# Side-chain replacements in an antibody Fv against a putative quinol monooxygenase

The target, a putative quinol monooxygenase from Bacillaceae (possibly one domain of it): MHMVHVAIHVKEEFITPFKEAIKENASHSIQEEGVIAFDVLQDQEDNKRFTLVEIYKTPQDQKRHRETDHFLRFKSVIPQMLAEPYTIQTFDRIFSGIPRT

The starting antibody Fv: VH: EVQLQQSGAELVKPGASVKLSCKASGYTSKFDPMHWVKQRPGRGLEWIGRIFPGYSIVKYNLKFKSKATLTVDKPSSTAYMQLSSLTSEDSAVYYCARDAYSAGGSMNYWGQGTTLTVSS VL: QAVVTQESALTTSPGETVTLTCRSSTGVGGFNNTANWVQEKPRHLFTGLIGGTSNRVPGVPARFSGSLIGNKAALTITGAQTEDEAIYFCALQHNDVVVFGGGTKLTVL

This is the structural model for those sequences.
Amino acid sequence: MHMVHVAIHVKEEFITPFKEAIKENASHSIQEEGVIAFDVLQDQEDNKRFTLVEIYKTPQDQKRHRETDHFLRFKSVIPQMLAEPYTIQTFDRIFSGIPRT
Amino acid sequence: EVQLQQSGAELVKPGASVKLSCKASGYTSKFDPMHWVKQRPGRGLEWIGRIFPGYSIVKYNLKFKSKATLTVDKPSSTAYMQLSSLTSEDSAVYYCARDAYSAGGSMNYWGQGTTLTVSS
Amino acid sequence: QAVVTQESALTTSPGETVTLTCRSSTGVGGFNNTANWVQEKPRHLFTGLIGGTSNRVPGVPARFSGSLIGNKAALTITGAQTEDEAIYFCALQHNDVVVFGGGTKLTVL
């Protein structure tokens, strides 16, 4: 599995438009065969900060995700909304705890 | 595709205000800004500002910040630009231009332009 | 405030490849720093060609391409046609602000 965290910091006036844009991108992203998870988290103490938690089957599936129409739409609009460049970290998962329902 | 229909030519007196319109049709998104651009002969193109439809979030070129006001009427898909305290320097052709992020860029689709003449 | 510079005029012939350039004092590329190319034909006919530095607008002929060459944005017309005679503006977007270049008049003879 290919684990990715994206840290995003938006301008105050763009909080609402960003949430709409990222929800649209995320809702299409979870339909991609190579995407296992695509969570959008908003920081509880700073509502301008978000973390995307993305899980792909392989690094190549992340590459295919970046070629999709929904990603290209998202990428084209968000620069105007950002207070600073986003950052990306990739991880190896050394433990996975999934609670039972 | 996106089509932009602008309002007709205006002839106005100095000191007045005018409100220009730009109606969008075809595929659009609330994330696609509408830009306004000024063209005078020999002066090239000047970016006035842009507005995000549905959110009324506006950015102005500082040169136009006290001259232009951008608004949107969401039900009619119509963007407006009001120009105040008109002088002969405001005589120009004004364009609206729309981003289409699905096309990967800015100012992808343009209106036909509106000629404004400020004359005493 | 950025200054955006384009060639004032270029001449080419049908079938030739021509490259128009666009430079900014603040650079091109990187965070929130993209180039857009727009064509003006007579009677105020404006057509978007390239957005996001390299993305062709749907319906624009494949002979038009956008790129970065060093510290400049470039519009390349591969196999110019007589109908490509027009004025070409670059629009540089830097942190929500758009600045137009002066335009390049392309003559195709």
């Amino acid at each position: 599995m290919h684990m990715v965290h994206v840290a995003i910091h938006v301008k105050e006036e763009f909080i609402t438009p960003f949430k709409e844009a990222i929800k649209e991108n995320a809702s299409h992203s979870i339909q991609e065969e190579g995407v296992i998870a695509f969570d959008v988290l908003q920081d509880q103490e700073d509502n301008k900060r978000f973390t995307l938690v993305e899980i792909y089957k392989t690094p190549q599936d992340q590459k295919r995700h970046r070629e999709t129409d929904h990603f290209l739409r998202f990428k084209s609009v968000i620069p105007q909304m950002l207070a600073e460049p986003y950052t990306i970290q990739t991880f190896d998962r050394i433990f996975s705890g999934i609670p039972r329902t | 595709e996106v089509q932009l229909q602008q309002s007709g030519a205006e002839l106005v007196k100095p000191g007045a205000s005018v409100k220009l319109s730009c109606k969008a049709s075809g595929y659009t998104s609330k994330f696609d800004p509408m830009h306004w651009v000024k063209q005078r002969p020999g002066r090239g193109l000047e970016w006035i500002g842009r507005i995000f439809p549905g959110y009324s979030i506006v950015k102005y070129n500082l040169k136009f910040k006290s001259k232009a006001t951008l608004t949107v009427d969401k039900p009619s898909s119509t963007a407006y630009m009001q120009l105040s305290s008109l002088t002969s320097e405001d005589s120009a052709v004004y364009y609206c231009a729309r981003d289409a992020y699905s096309a990967g860029g800015s100012m992808n689709y343009w209106g036909q332009g509106t000629t404004l003449t400020v004359s005493s | 405030q950025a200054v955006v510079t384009q060639e004032s005029a270029l001449t080419t012939s049908p079938g030739e490849t021509v490259t128009l350039t666009c430079r900014s004092s603040t650079g091109v590329g990187g965070f929130n720093n993209t180039a857009n190319w727009v064509q003006e034909k007579p009677r105020h006919l404006f057509t978007g060609l390239i957005g996001g530095t390299s993305n062709r607008v749907p319906g624009v002929p494949a002979r038009f391409s956008g790129s970065l060459i060093g510290n400049k944005a470039a519009l390349t017309i591969t196999g110019a046609q007589t109908e490509d005679e027009a004025i070409y503006f670059c629009a540089l977007q830097h942190n929500d602000v758009v600045v137009f270049g002066g335009g390049t008049k392309l003559t195709v003879l």

The site lay mainly on two helical stretches of the target, from Glu13 to Glu24 and from Asp69 to Met81, bordered by loop residues including Lys11 and Leu82. Residues are numbered sequentially along each chain, without an antibody numbering scheme.

All structures, and all verdicts on whether binding rose, fell or held steady, came from computation rather than measurement. Each design was built on and compared with the template, meaning the best design up to that point.

## Heavy-chain F31Q

Heavy-chain Phe31, in CDR-H1, lay against the target's Glu20, Ala21 and Val77, spanning both helical stretches. Its replacement with glutamine was strongly disfavored by the calculation. No reliable bound arrangement emerged, but a flexible amide is plausibly a poor substitute for a flat ring over the nonpolar alanine and valine.

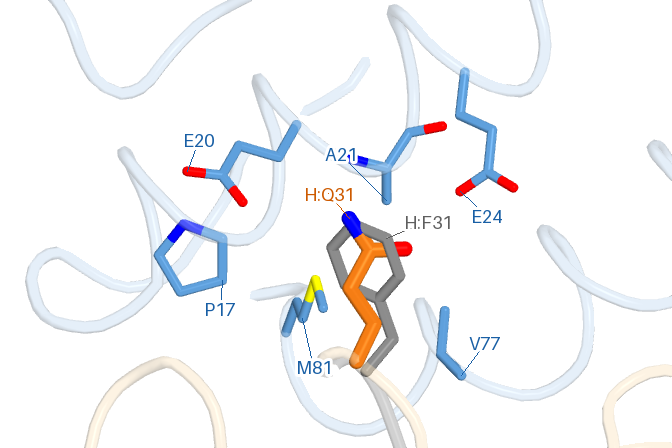
Heavy-chain F31Q near target Glu20, Ala21 and Val77, with the old side chain gray, the new one orange and target residues blue. Throughout, dashed lines are the polar contacts of just the one model drawn; the text counts only contacts that most of the models share.

## Light-chain D96F

In CDR-L3, light-chain Asp96 formed a salt bridge with target Lys11 and rested against target Gln80. Phenylalanine here was expected to reduce affinity, and the complex could not be modelled with confidence. The ring cannot pair with lysine's charge, and it may also have been too bulky for this polar spot.

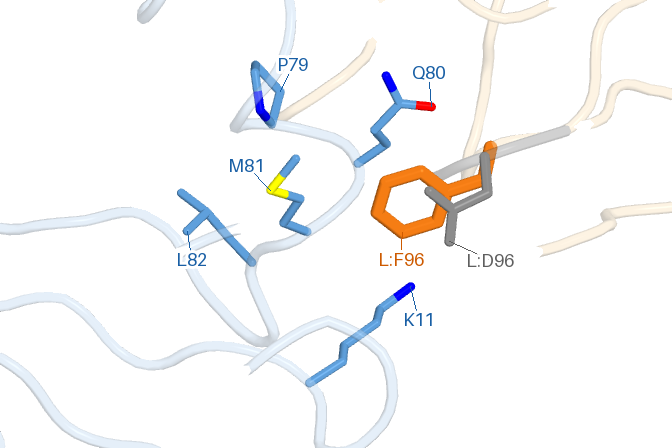
Light-chain D96F beside target Lys11 and Gln80.

## Heavy-chain D99E

Heavy-chain Asp99, in CDR-H3, only grazed target Gln80. Lengthening it to glutamate left predicted affinity about the same. Glu99 also made only marginal contact, while the hydrogen bond from heavy-chain Arg50 to target Gln80 and the packing of light-chain Asn32 on target Pro79 were lost. The longer acid apparently offered nothing new, and the template kept aspartate.

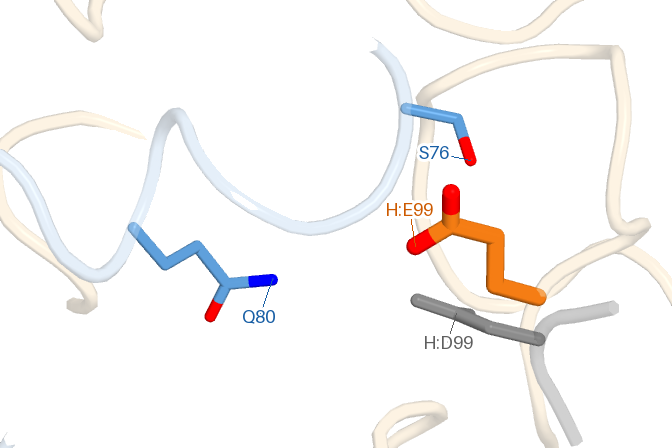
Heavy-chain D99E with target Ser76 and Gln80.

## Heavy-chain Y55M

Heavy-chain Tyr55, in CDR-H2, covered Pro17 and Glu20 of the target. The calculation strongly disfavored methionine in its place and gave no dependable pose. Aromatic faces pack well against proline rings, and a thin, flexible side chain probably could not supply that surface.

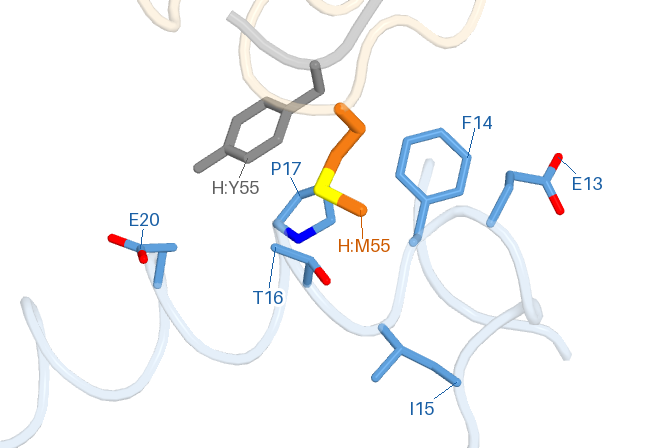
Heavy-chain Y55M, overlaid on the template's pose, near target Pro17 and Glu20.

## Heavy-chain F31H

This design put histidine in place of heavy-chain Phe31, the ring over target Glu20, Ala21 and Val77. Affinity was expected to fall, though less steeply than with glutamine. The bound position was uncertain. Histidine keeps a flat ring but is smaller and more polar, which may make it only a partial stand-in on this patch.

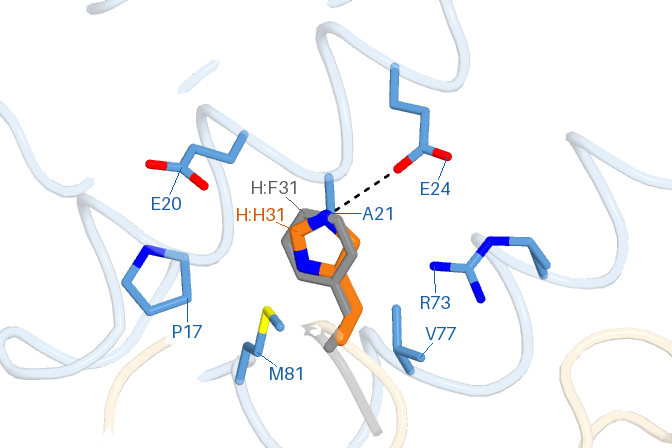
Heavy-chain F31H among target Pro17, Glu20, Ala21 and Val77.

## Heavy-chain I57L

Heavy-chain Ile57, in CDR-H2, touched target Glu13, Phe14 and Pro17. The calculation had no real preference between it and leucine. Leu57 still met Glu13 and Phe14 but no longer Pro17, and heavy-chain Arg50 lost its hydrogen bond to target Gln80. Either branched hydrocarbon seemed adequate, and isoleucine stayed in the template.

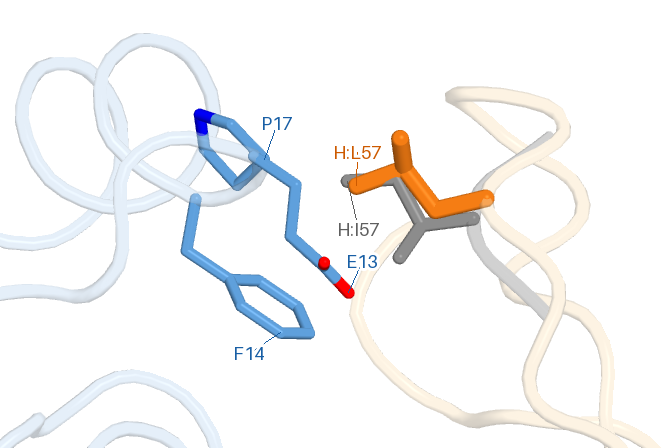
Heavy-chain I57L against target Glu13, Phe14 and Pro17.

## Heavy-chain F52Y / light-chain F31L

Heavy-chain Phe52, in CDR-H2, sat against target Phe14 and Gln80, while light-chain Phe31, in CDR-L1, lay on target Leu82, Glu84 and Pro85. Changing them to tyrosine and leucine, respectively, was disfavored by the calculation. One replacement added a hydroxyl and the other removed a ring, but with both made together and no trustworthy pose, their effects could not be separated.

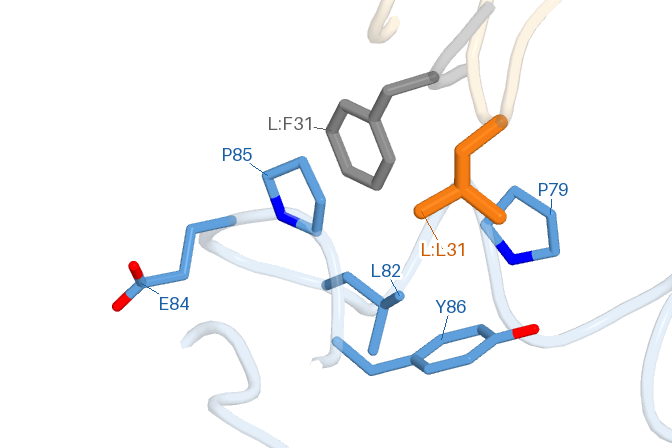
Light-chain F31L near target Pro79, Leu82, Glu84 and Pro85.

## Heavy-chain Y55L / light-chain D96N

Leucine replaced heavy-chain Tyr55, which covered target Pro17 and Glu20, and asparagine replaced light-chain Asp96, the partner of target Lys11. The pair was expected to reduce affinity sharply. No convincing complex was obtained. Losing the aromatic face, losing the charge, or both could have been responsible.

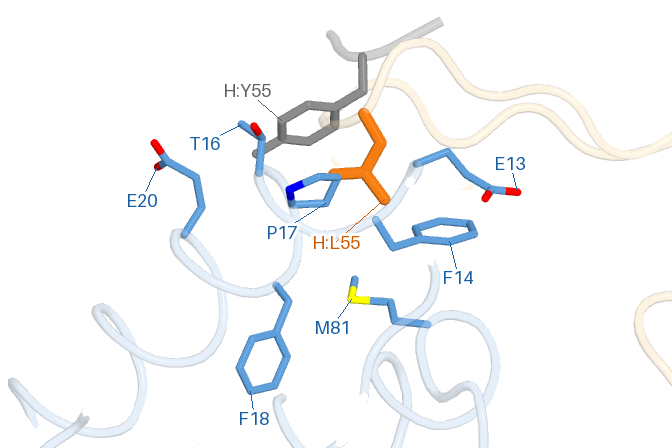
Heavy-chain Y55L, superimposed on the template's pose, near target Phe14, Pro17 and Glu20.

## Heavy-chain P33N

Heavy-chain Pro33, in CDR-H1, made only glancing contact with target Gln80. Asparagine at this position was favored by the calculation, and the design became the template.

Asn33 formed a hydrogen bond with Gln80. Elsewhere, heavy-chain Tyr101 gained packing on target Glu24, while light-chain Phe31 and Asn32 lost theirs on target Glu84 and Pro79, respectively. The likely benefit was a polar partner for the glutamine's amide, which proline's side chain cannot provide.

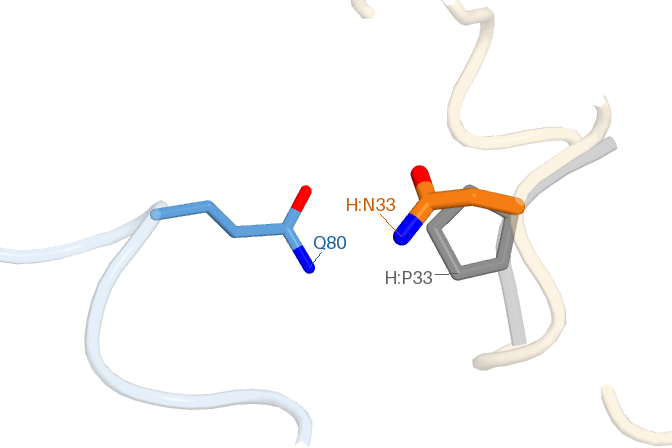
Heavy-chain P33N next to target Gln80.

## Heavy-chain D99T/M107F

On the template carrying Asn33, neither heavy-chain Asp99 nor Met107, both in CDR-H3, had a persistent contact with the target. Replacing them with threonine and phenylalanine was expected to enhance affinity, and both were carried forward.

The new residues also lacked lasting contact with the target, so the interface did not explain the gain. Removing a charge or adding a ring may have helped support the loop, but neither replacement was tested alone.

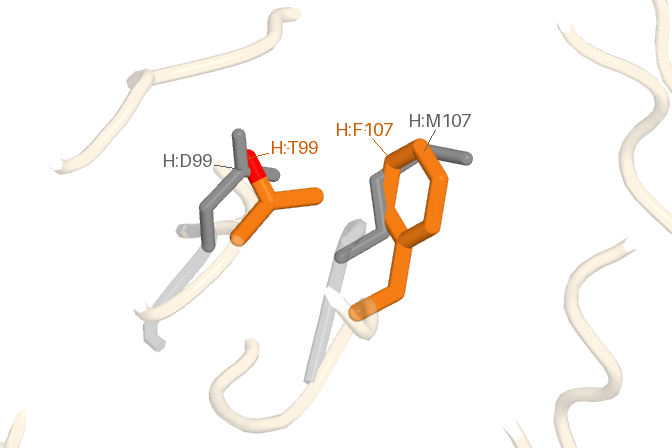
Heavy-chain D99T/M107F, with no target residue close enough to be drawn.

## Heavy-chain F31N

In the current template, heavy-chain Phe31 rested on target Glu20 and Ala21. A large drop in affinity was predicted when it became asparagine.

The binder shifted, and Asn31 lay against target Val77 instead. Heavy-chain Phe52 picked up target Pro17, and light-chain Phe31 reached target Ala83 and Glu84. However, heavy-chain Arg50 lost its hydrogen bond to target Gln80, and heavy-chain Tyr101 lost both its hydrogen bond and its packing with target Glu24. Together with the glutamine and histidine results, this suggested that a large nonpolar ring at heavy-chain position 31 helped seat the whole Fv.

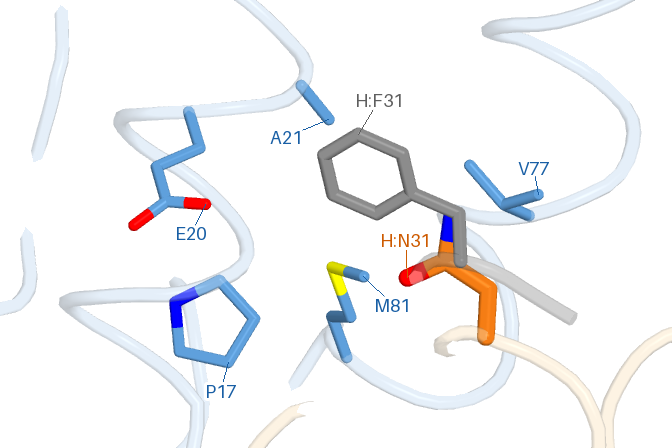
Heavy-chain F31N with target Glu20, Ala21 and Val77.

## Heavy-chain F52Y

Heavy-chain Phe52, now touching target Phe14, Gln80 and Met81, was changed to tyrosine on its own. The calculation strongly disfavored this design.

Tyr52 packed against target Phe14, Val77 and Gln80 and hydrogen-bonded to Gln80. Meanwhile heavy-chain Asn33 lost its own bond to that glutamine, and heavy-chain Tyr101 came away from target Glu24. The hydroxyl may have displaced an existing partner while crowding a partly nonpolar space, so a new hydrogen bond need not be a net gain.

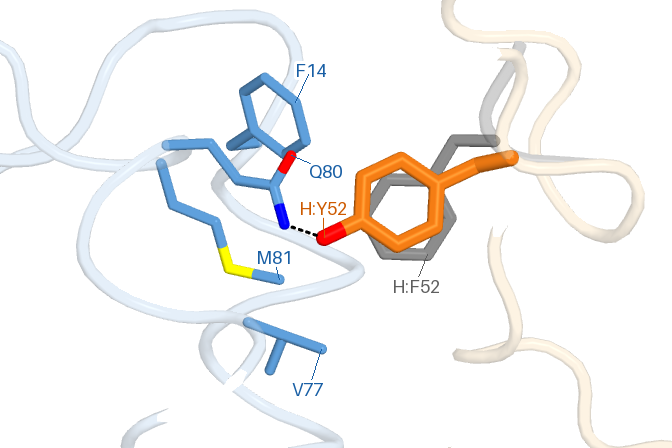
Heavy-chain F52Y among target Phe14, Val77, Gln80 and Met81.

## Heavy-chain A100P

Heavy-chain Ala100, in CDR-H3, had no consistent contact with the target. With proline there, affinity was expected to rise, and the replacement joined the template.

Pro100 made no steady contact either, but its surroundings changed. Heavy-chain Tyr101 gave up packing on target Glu24 and gained target Phe74, heavy-chain Ala103 reached target Leu72, and heavy-chain Phe31 met target Met81. Proline restricts the backbone and may have held CDR-H3 in a shape that fitted these nonpolar helical residues.

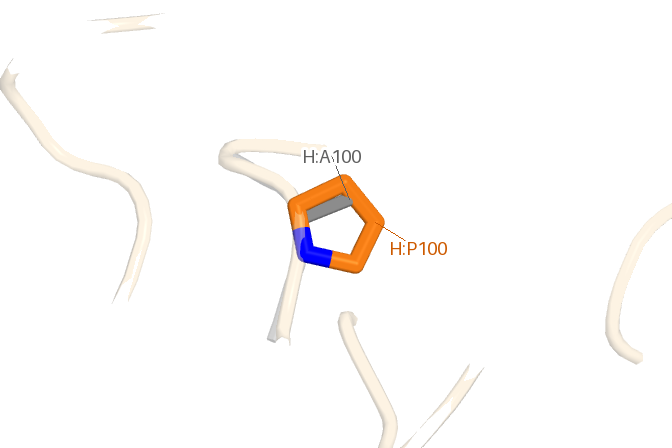
Heavy-chain A100P, with no target residue near enough to show.

## Heavy-chain Y55L

By this stage heavy-chain Tyr55 both packed on target Pro17 and Glu20 and hydrogen-bonded to Glu20. Leucine, introduced alone this time, was strongly disfavored by the calculation. The placement of the binder was unresolved. As with methionine, hydrophobicity seemed insufficient, since neither offers tyrosine's flat face or its hydroxyl.

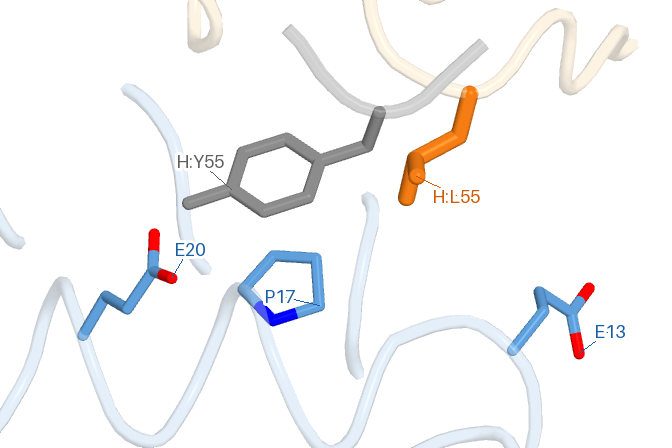
Heavy-chain Y55L near target Glu13, Pro17 and Glu20.

## Heavy-chain F52L

Leucine was substituted for heavy-chain Phe52, which lay against target Phe14 and Gln80. This was expected to reduce affinity. Leu52 merely brushed target Phe14, Pro17 and Gln80, and heavy-chain Phe31 lost its contact with target Met81. Leucine appeared too small and tyrosine too long or polar, pointing to a close fit for phenylalanine.

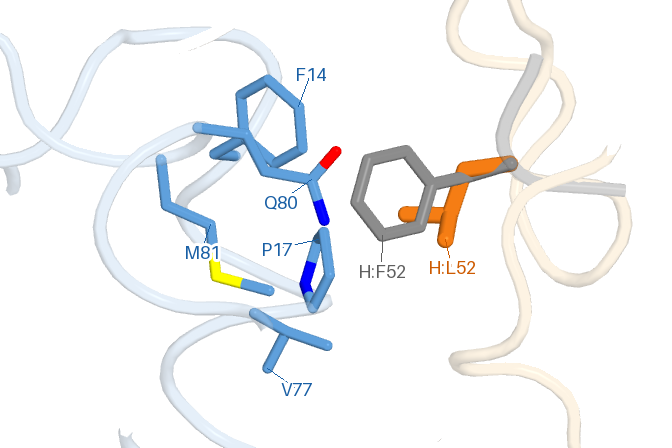
Heavy-chain F52L with target Phe14, Pro17 and Gln80.

## The resulting design and the target's preferences

The best design carried heavy-chain P33N/D99T/A100P/M107F and an unchanged light chain. The calculation strongly favored it over the start, and its interface was modelled with confidence.

Its sequence: VH: EVQLQQSGAELVKPGASVKLSCKASGYTSKFDNMHWVKQRPGRGLEWIGRIFPGYSIVKYNLKFKSKATLTVDKPSSTAYMQLSSLTSEDSAVYYCARTPYSAGGSFNYWGQGTTLTVSS VL: QAVVTQESALTTSPGETVTLTCRSSTGVGGFNNTANWVQEKPRHLFTGLIGGTSNRVPGVPARFSGSLIGNKAALTITGAQTEDEAIYFCALQHNDVVVFGGGTKLTVL

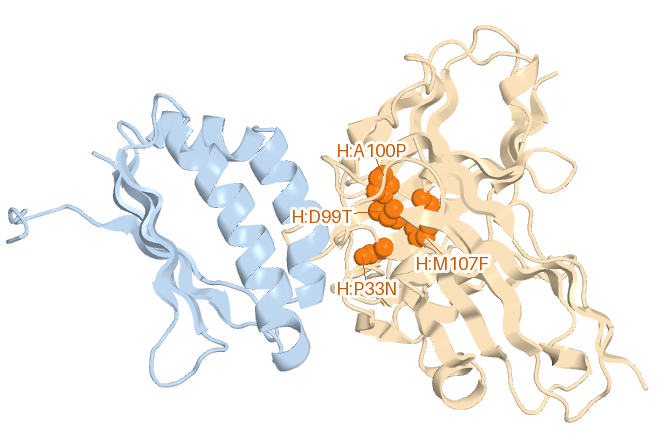
The whole final complex, with the target pale blue, the binder pale orange and side chains that differ from the start as orange spheres.

The predictions favored an aromatic core on the heavy chain: Phe31 over target Pro17, Glu20, Ala21 and Met81, Phe52 against target Phe14 and Gln80, and Tyr55 on target Pro17 and Glu20. Beside it, heavy-chain position 57 accepted isoleucine or leucine.

Polar partners completed the modelled interface. Target Gln80 was hydrogen-bonded by heavy-chain Asn33 and Arg50, and target Lys11 paired with light-chain Asp96, where the acid was preferred to phenylalanine. Heavy-chain Lys30 formed a salt bridge with target Glu20, and light-chain Phe31 covered target Ile78, Pro79, Leu82 and Tyr86, although neither was varied alone.

In CDR-H3, the calculation favored Pro100 and the Thr99/Phe107 pair, which probably acted through loop shape. The loop's direct contacts came from Tyr101, hydrogen-bonded to target Glu24 and packed on target Arg73, Phe74 and Val77, and from Ala103 on target Leu72.

The predictions argued against smaller polar residues at heavy-chain position 31, aliphatic ones at 52 or 55, and a hydroxyl at 52. They favored leaving those rings intact, giving target Gln80 a short polar partner at heavy-chain position 33, and adjusting the CDR-H3 residues behind the contact surface.